# Editing a nanobody against a bacterial cytotoxin

The target is a bacterial cytotoxin, or possibly one domain of it: MRMARTKLFKKDYKELPKTVQGKFKKKIVLFIGDIKHPSLRVKKMKGNTGVWEASVDMFYRFTFEIHPDHYILRRIGPHDRVLRNP

The starting nanobody, numbered sequentially along its chain: QVQLQESGGGLVQAGGSLRLSCAASGTIFIFDFMGWYRQAPGKEREFVATIEADGSPLYADSVKGRFTISRDNAKNTVYLQMNSLKPEDTAVYYCAVFRWGSVNSNLEYHYWGQGTQVTVSS

The two are predicted to dock like this:
Amino acid sequence: MRMARTKLFKKDYKELPKTVQGKFKKKIVLFIGDIKHPSLRVKKMKGNTGVWEASVDMFYRFTFEIHPDHYILRRIGPHDRVLRNP
Amino acid sequence: QVQLQESGGGLVQAGGSLRLSCAASGTIFIFDFMGWYRQAPGKEREFVATIEADGSPLYADSVKGRFTISRDNAKNTVYLQMNSLKPEDTAVYYCAVFRWGSVNSNLEYHYWGQGTQVTVSS
């Protein structure tokens, strides 16, 4: 399965604290290995948006789309901001 | 077509060492991450270690201090030095490589090796 990042994801990521960037690096290697890993807490977002969320930590999340042959990482940031703008 | 060739697995007594290697062929690109995952019988595959193109490593807590990951970008090869091995380290070890792309890029790559068995006897 291939992966891409949106322009907004890249901007969101640069704005994160460096400690959160480090935590995301740990989560993305888990994601690459097994999207069902329990610590990712992957779930489909409410509604029929086709957007999924996963955890960076208790306060930070990232969102993504699932396509037949790739994932697209959409947003990363504080929980409330990501839910408001997925 | 990218192919991964793993080597270095085997049987070793507890406290021993092994060095795994994984060479990527069929591409001239440098991967953003190269790394190792493992799967024990009846368990889910778990992260072991990765190393970024700039040499920055990341380890699972369970192997930190015992395993050392490195890579040779010229050979497109990743290595895992495993020291102080424990029976709990027994698993099939998989090499994986990853390269980011853009939304419209078809240059995104995520490949797995076939695995190499590591068995640590007590």

All structures and binding effects here are computed, not measured.

## The target's first strand and neighbouring helix

What do Phe33→Tyr, Leu58→Ile and Glu108→Tyr do to the nanobody? Phe33 in CDR1 has no steady contact, Leu58 in CDR2 rests on target Lys26, and Glu108 in CDR3 lies against target Arg2. Predicted binding is about unchanged, so the starting design remains the parent, the base for the next round. Tyr33 reaches target Ile28 and Val29, Ile58 meets Lys25 and Val29, and Tyr108 covers Met1 through Met3, without evident net benefit.

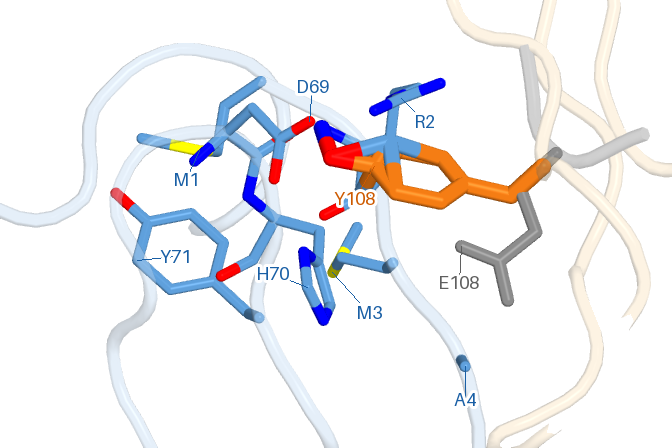
Glu108→Tyr near target Met1 to Ala4, with the old side chain gray, the new one orange and target residues blue. Throughout, dashed lines are the polar contacts of just the one model drawn; the text counts only contacts that most of the models share.

How do Ile28→Thr, Leu107→Trp and His110→Tyr fare? Ile28 (CDR1) and Leu107 (CDR3) lack steady contacts, while His110 (CDR3) packs and hydrogen-bonds with target Met1 and Ile32. The edits are predicted to strengthen binding and are all carried forward. The pose shifts: Trp107 covers target Arg2, Met3, Ala4 and His70, Tyr110 adds Arg2 and pairs backbones with Met1, and Thr28 stays free. Broader aromatic coverage of the strand probably outweighs binder Glu52's lost salt bridge to target Lys25.

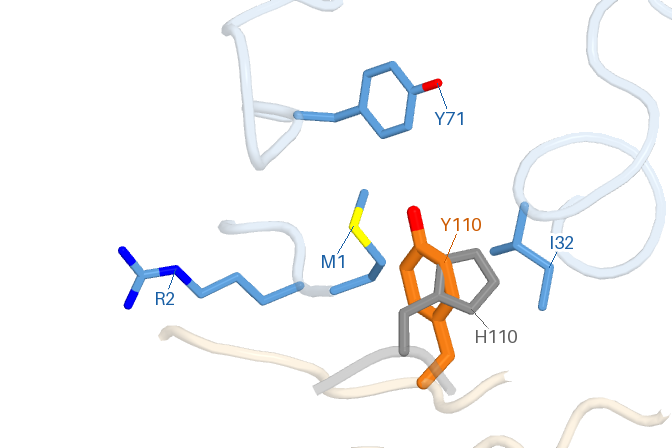
His110→Tyr beside target Met1, Arg2, Ile32 and Tyr71.

What about Thr50→Gln with Ser102→Arg? Thr50 in CDR2 sits against Val29 of the target helix, and Ser102 in CDR3 has no steady partner. The pair is predicted to be very harmful and is dropped. No reliable pose emerges, so crowding at Val29 or repulsion from this basic target are only guesses.

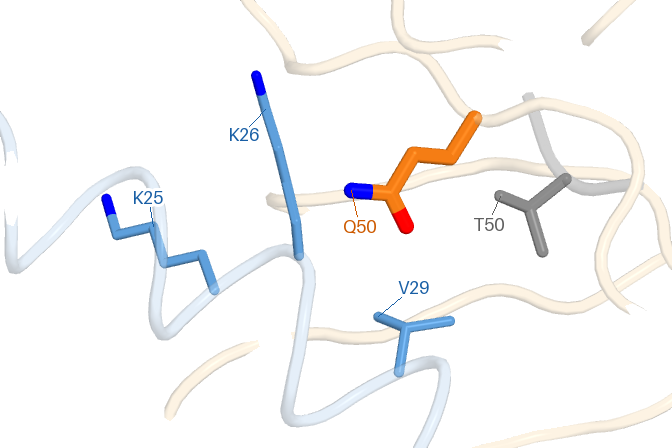
Thr50→Gln near target Lys25, Lys26 and Val29.

Does shortening two side chains, Glu52→Asn and Glu108→Asp, matter? Glu52 in CDR2 grazes target Lys26. Glu108 now packs on target Met3, pairs with its backbone and forms a salt bridge with Arg5. Binding is predicted to strengthen greatly, and this becomes the parent. Asp108 keeps the same interactions and Asn52 has no steady ones, while binder Leu58 gains target Val29 and Phe98 gains Ile28 and Ile32. The shorter acid may let the binder settle closer, though either edit could be responsible.

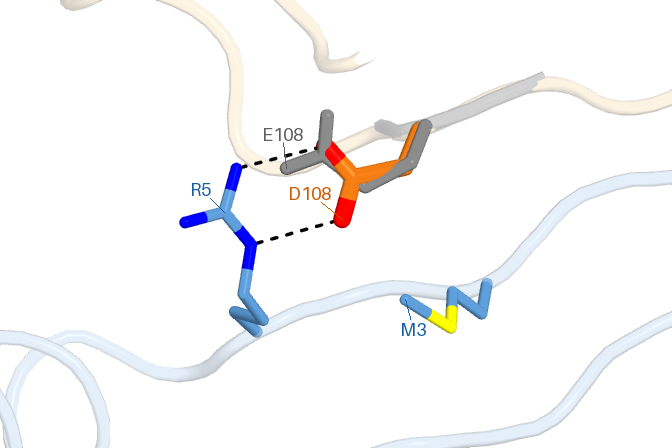
Glu108→Asp beside target Met3 and Arg5.

What follows from Val103→Ala, Trp107→Phe and Tyr110→His in CDR3? Val103 brushes target Lys10, Trp107 spans Arg2 to Ala4 and His70, and Tyr110 touches Met1, Arg2 and Ile32. The set is predicted to weaken binding and is discarded. Ala103 still brushes Lys10, but Phe107 loses Met3 and His70, and His110 loses Arg2 despite extra hydrogen bonding to Met1. Smaller rings seem to cover the strand less well.

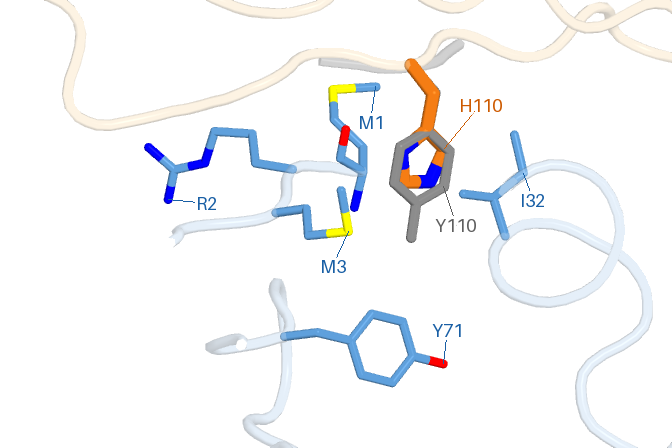
Tyr110→His near target Met1, Arg2, Met3 and Ile32.

## CDR1 and CDR3 along the helix and strand

How does the parent take Phe33→Tyr and Ser105→Tyr? Phe33 now lies on target Ile28, Val29 and Ile32, and the backbone of Ser105 in CDR3 hydrogen-bonds to target Lys10. A large weakening is predicted, so the parent stays. Tyr33 keeps only Val29, Tyr105 finds no partner, and binder Asn106 loses its backbone pairing with target Arg5. Lost packing and a disturbed loop may both contribute.

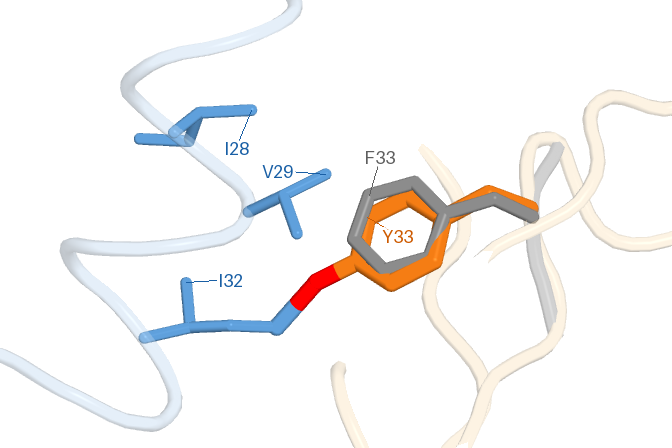
Phe33→Tyr beside target Ile28, Val29 and Ile32.

What comes of Gly101→Lys, Trp107→Tyr and Tyr109→His in CDR3? Gly101 skims target Arg5, Trp107 covers the strand and His70, and Tyr109 leans on Arg2. These edits are predicted to be very harmful and are not kept. Lys101 has no steady contact, Tyr107 loses Met3, and His109 retains Arg2. Reduced coverage and a positive charge near Arg5 are plausible causes.

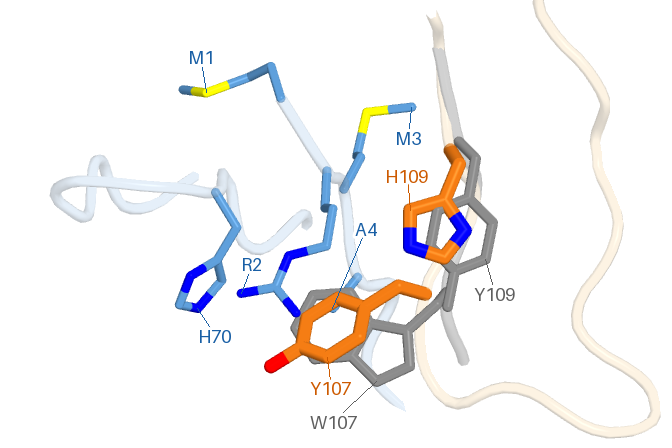
Trp107→Tyr and Tyr109→His near target Met1 to Ala4 and His70.

And Leu58→Gly, Phe98→Val and Tyr109→Trp? Leu58 touches target Lys26 and Val29, Tyr109 touches Arg2, and Phe98 in CDR3 links Met3 on the strand with Ile28 and Ile32 on the helix. Predicted binding weakens sharply, leaving the parent in place. The complex cannot be modelled with confidence, perhaps because so much hydrophobic bulk is gone from 58 and 98.

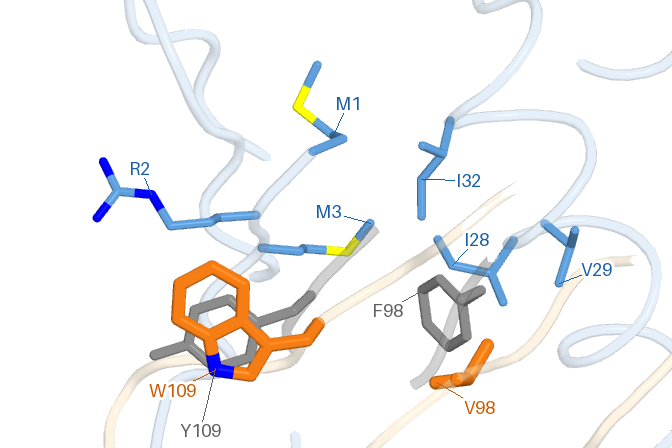
Phe98→Val and Tyr109→Trp near target Arg2, Met3, Ile28 and Ile32.

What happens with Phe33→Trp, Asn106→Gln and Tyr109→Asn? Phe33 sits on the helix, Asn106 in CDR3 hydrogen-bonds to target Arg5's backbone and to Lys10, and Tyr109 meets Arg2. The combination is predicted to be harmless but no better, and is set aside. Trp33 holds Val29 and Ile32, while Gln106 and Asn109 only graze the strand. The old contacts at 106 and 109 therefore look dispensable.

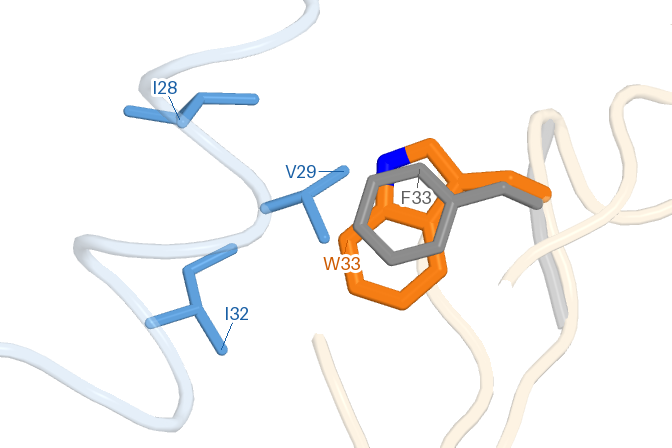
Phe33→Trp against target Ile28, Val29 and Ile32.

Where do the CDR3 edits Trp100→Tyr, Gly101→Ala and Tyr110→Leu lead? Trp100 contacts target Met3, Arg5 and Ile28, Gly101 skims Arg5, and Tyr110 contacts Met1, Arg2 and Ile32. They are predicted to weaken binding greatly and are dropped. Tyr100 keeps only Arg5, Leu110 keeps only Ile32, and Ala101 has no steady contact. Neither 100 nor 110 now bridges strand and helix, which likely explains the loss.

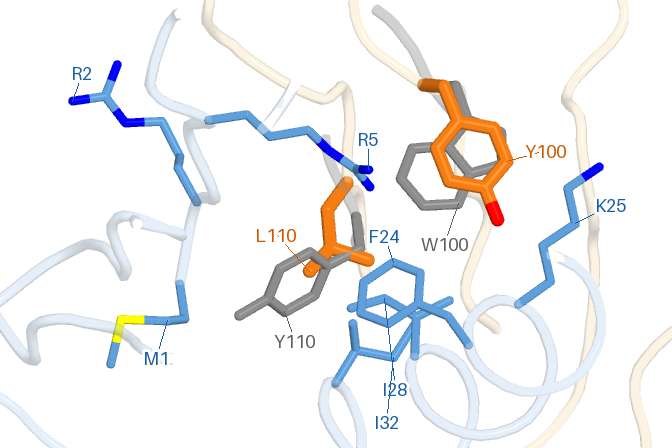
Trp100→Tyr and Tyr110→Leu near target Met1, Arg2, Arg5, Ile28 and Ile32.

## CDR3 beside target Arg5 and Lys10

What is the effect of Val103→Gly with Asp108→Glu? Val103 brushes target Lys10, and Asp108 engages Met3 and Arg5. The pair is predicted to be very harmful, so the parent stands. Gly103 loses touch and Glu108 keeps the same interactions, but binder Leu58, Phe98 and Trp100 each shed hydrophobic packing. This mirrors round four and suggests that the acid's length matters, although glycine may also loosen the loop.

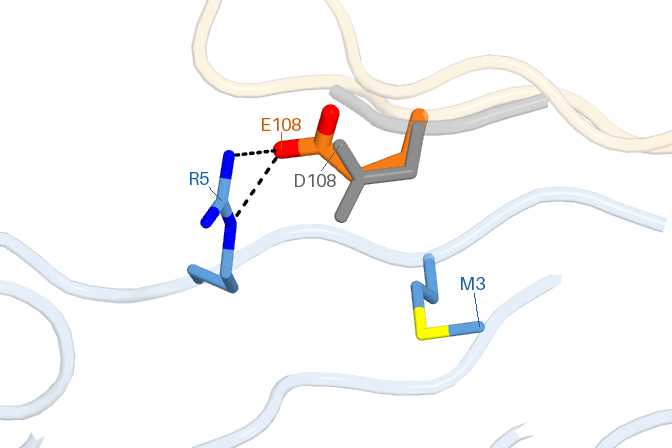
Asp108→Glu beside target Met3 and Arg5.

How do Ser105→Pro and Asn106→Phe play out? Both old residues hydrogen-bond to target Lys10, and Asn106 also pairs with Arg5's backbone. Weaker binding is predicted, and neither edit is kept. Those bonds vanish, and Phe106 only grazes Met3 and Ala4. Since round nine tolerates the same lost bonds, proline's rigidity or the exposed ring may be the cause.

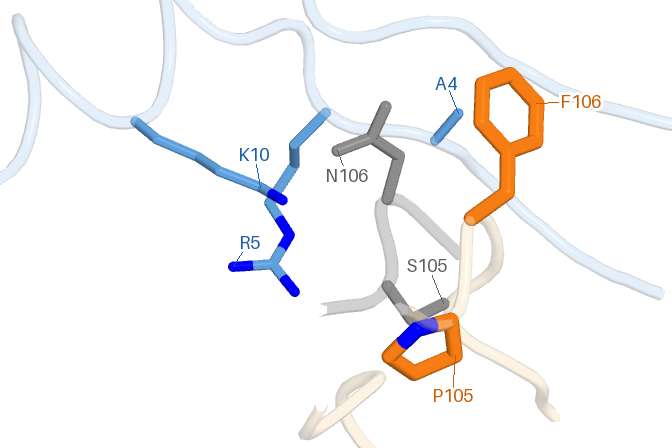
Asn106→Phe and Ser105→Pro near target Ala4, Arg5 and Lys10.

What of Asn52→Asp, Trp107→Tyr and Asp108→Met? Asn52 has no steady partner, Trp107 covers the strand and target His70, and Asp108 forms the salt bridge to Arg5. The trio is predicted to be harmful and is discarded. Asp52 stays free, Tyr107 loses Met3 and His70, and Met108 trades the salt bridge for packing on Arg5 and Leu73, which apparently does not compensate.

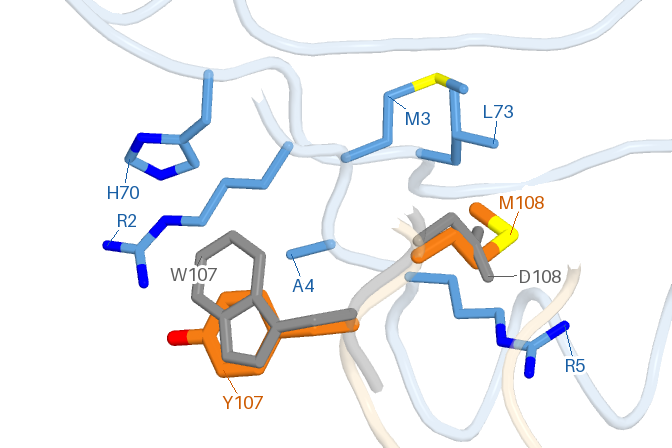
Asp108→Met and Trp107→Tyr near target Arg2 to Arg5, His70 and Leu73.

## The flanks and middle of the interface

What do Leu58→Trp, Ser105→Asp and Tyr110→Trp bring? Leu58 rests on target Lys26 and Val29, Ser105 bonds to Lys10, and Tyr110 touches Met1, Arg2 and Ile32. The edits are predicted to be helpful and give a new parent. Trp58 adds Leu30, Trp110 adds Met3 and Tyr71 while keeping the Met1 backbone bond, and Asp105 has no steady contact. The larger rings probably bury more nonpolar surface.

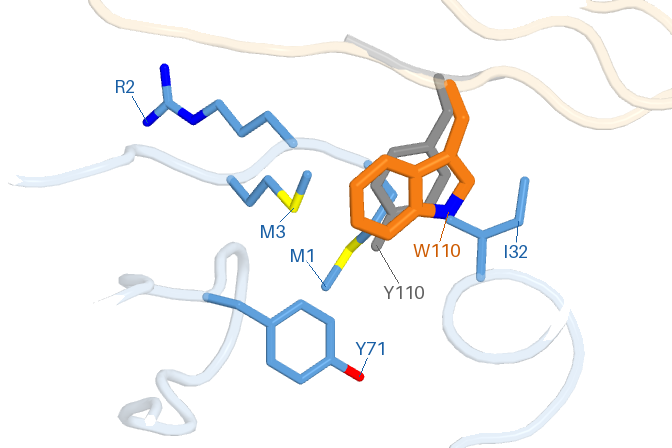
Tyr110→Trp among target Met1, Arg2, Met3, Ile32 and Tyr71.

How about Trp58→Asp, Tyr109→Met and Trp110→Pro? Trp58 lies on the helix, Tyr109 on target Arg2, and Trp110 between strand, helix and Tyr71. Binding is predicted to weaken severely, so the parent is retained. The pose shifts, Asp58 forms a salt bridge with Lys26, Met109 loses contact, and Pro110 keeps only Ile32. Proline lacks a backbone NH for strand pairing, and the new salt bridge seems a poor substitute for the lost packing.

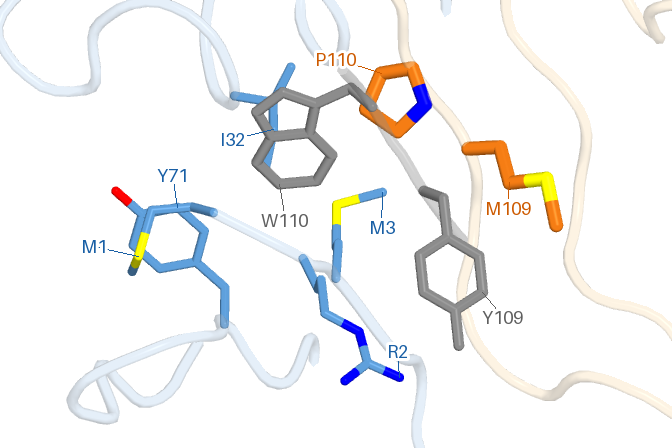
Trp110→Pro and Tyr109→Met near target Met1, Arg2, Met3, Ile32 and Tyr71.

What results from Phe98→Gly, Asp108→Glu and Tyr109→Arg? Phe98 contacts target Met3, Ile28 and Ile32, Asp108 holds Met3 and Arg5, and Tyr109 meets Arg2. The set is predicted to be very harmful and is dropped. No dependable pose is found. A cavity at 98, the longer acid and an arginine facing Arg2 could each contribute.

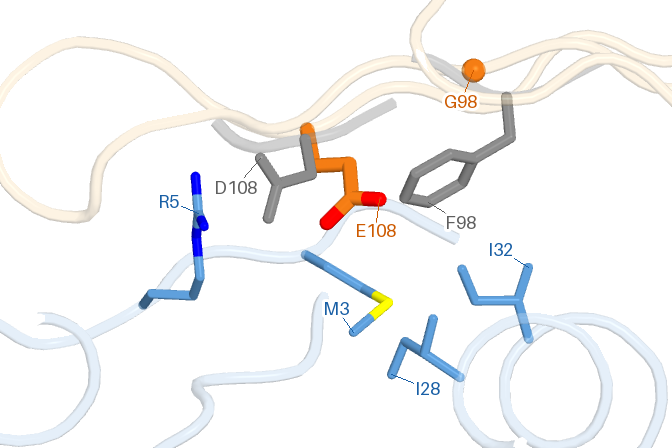
Asp108→Glu and Phe98→Gly near target Met3, Arg5, Ile28 and Ile32.

How does the parent respond to Phe33→His and Gly101→Arg? Phe33 touches target Val29 and Ile32, and Gly101 skims Arg5. Much weaker binding is predicted, and the edits are left behind. His33 loses Ile32, and Arg101 sits close to target Arg5 and Lys10. Charge repulsion likely compounds the thinner packing.

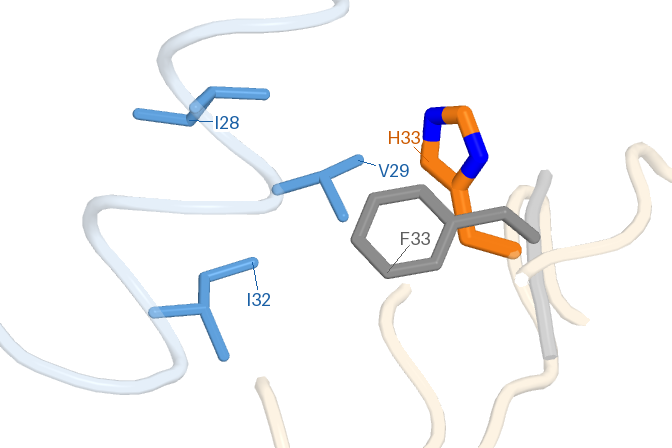
Phe33→His beside target Ile28, Val29 and Ile32.

What do Phe33→Tyr, Asn106→Ser and Asp108→Lys do? Phe33 rests on target Val29 and Ile32, Asn106 now only grazes Met3 to Arg5 and Lys10, and Asp108 pairs with Arg5. The edits are predicted to weaken binding greatly and are not kept. The pose is too uncertain to read, but reversing the charge opposite Arg5 is a likely culprit.

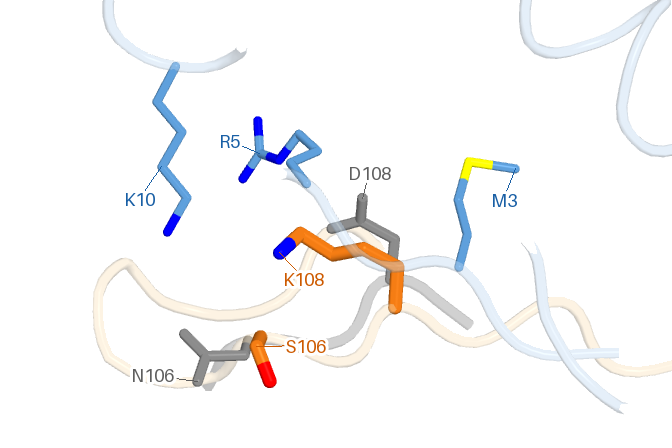
Asp108→Lys and Asn106→Ser near target Met3, Arg5 and Lys10.

## What this target asks of a binder

The best design comes from round fourteen and is predicted to bind far more strongly than the start, with a confidently modelled interface. It carries Thr28, Asn52, Trp58, Asp105, Trp107, Asp108 and Trp110: QVQLQESGGGLVQAGGSLRLSCAASGTTFIFDFMGWYRQAPGKEREFVATINADGSPWYADSVKGRFTISRDNAKNTVYLQMNSLKPEDTAVYYCAVFRWGSVNDNWDYWYWGQGTQVTVSS

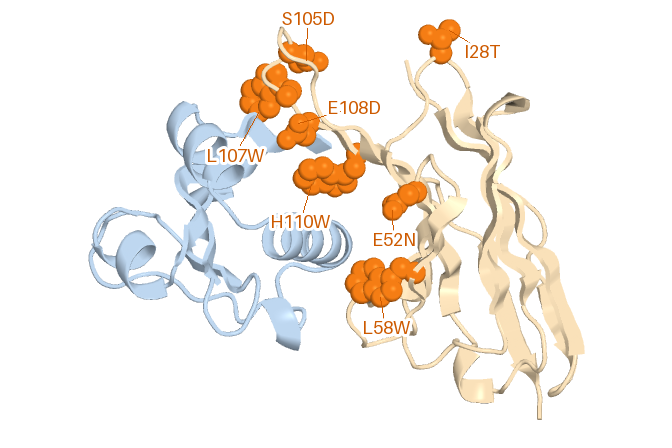
The whole final complex, with the target pale blue, the binder pale orange and side chains that differ from the start as orange spheres.

The predictions favor large aromatic side chains over the target's first strand and neighbouring helix, though every round combines edits, so individual credit is inferred. Binder Phe98, Trp100 and Trp110 bridge the two elements, and Trp107 covers the strand and target His70. Binder Phe33, Thr50 and Trp58, with framework Tyr37 and Phe47, gather around target Val29.

They also favor backbone pairing from binder 108 and 110 to target Met3 and Met1, and a short acid at 108 facing Arg5. Binder positions 106 and 109 appear more tolerant. The changes to avoid are shrinking the aromatic anchors, proline at 110, a longer or positive residue at 108, and positive charge at 101 or 102 in the loop that passes target Arg5 and Lys10.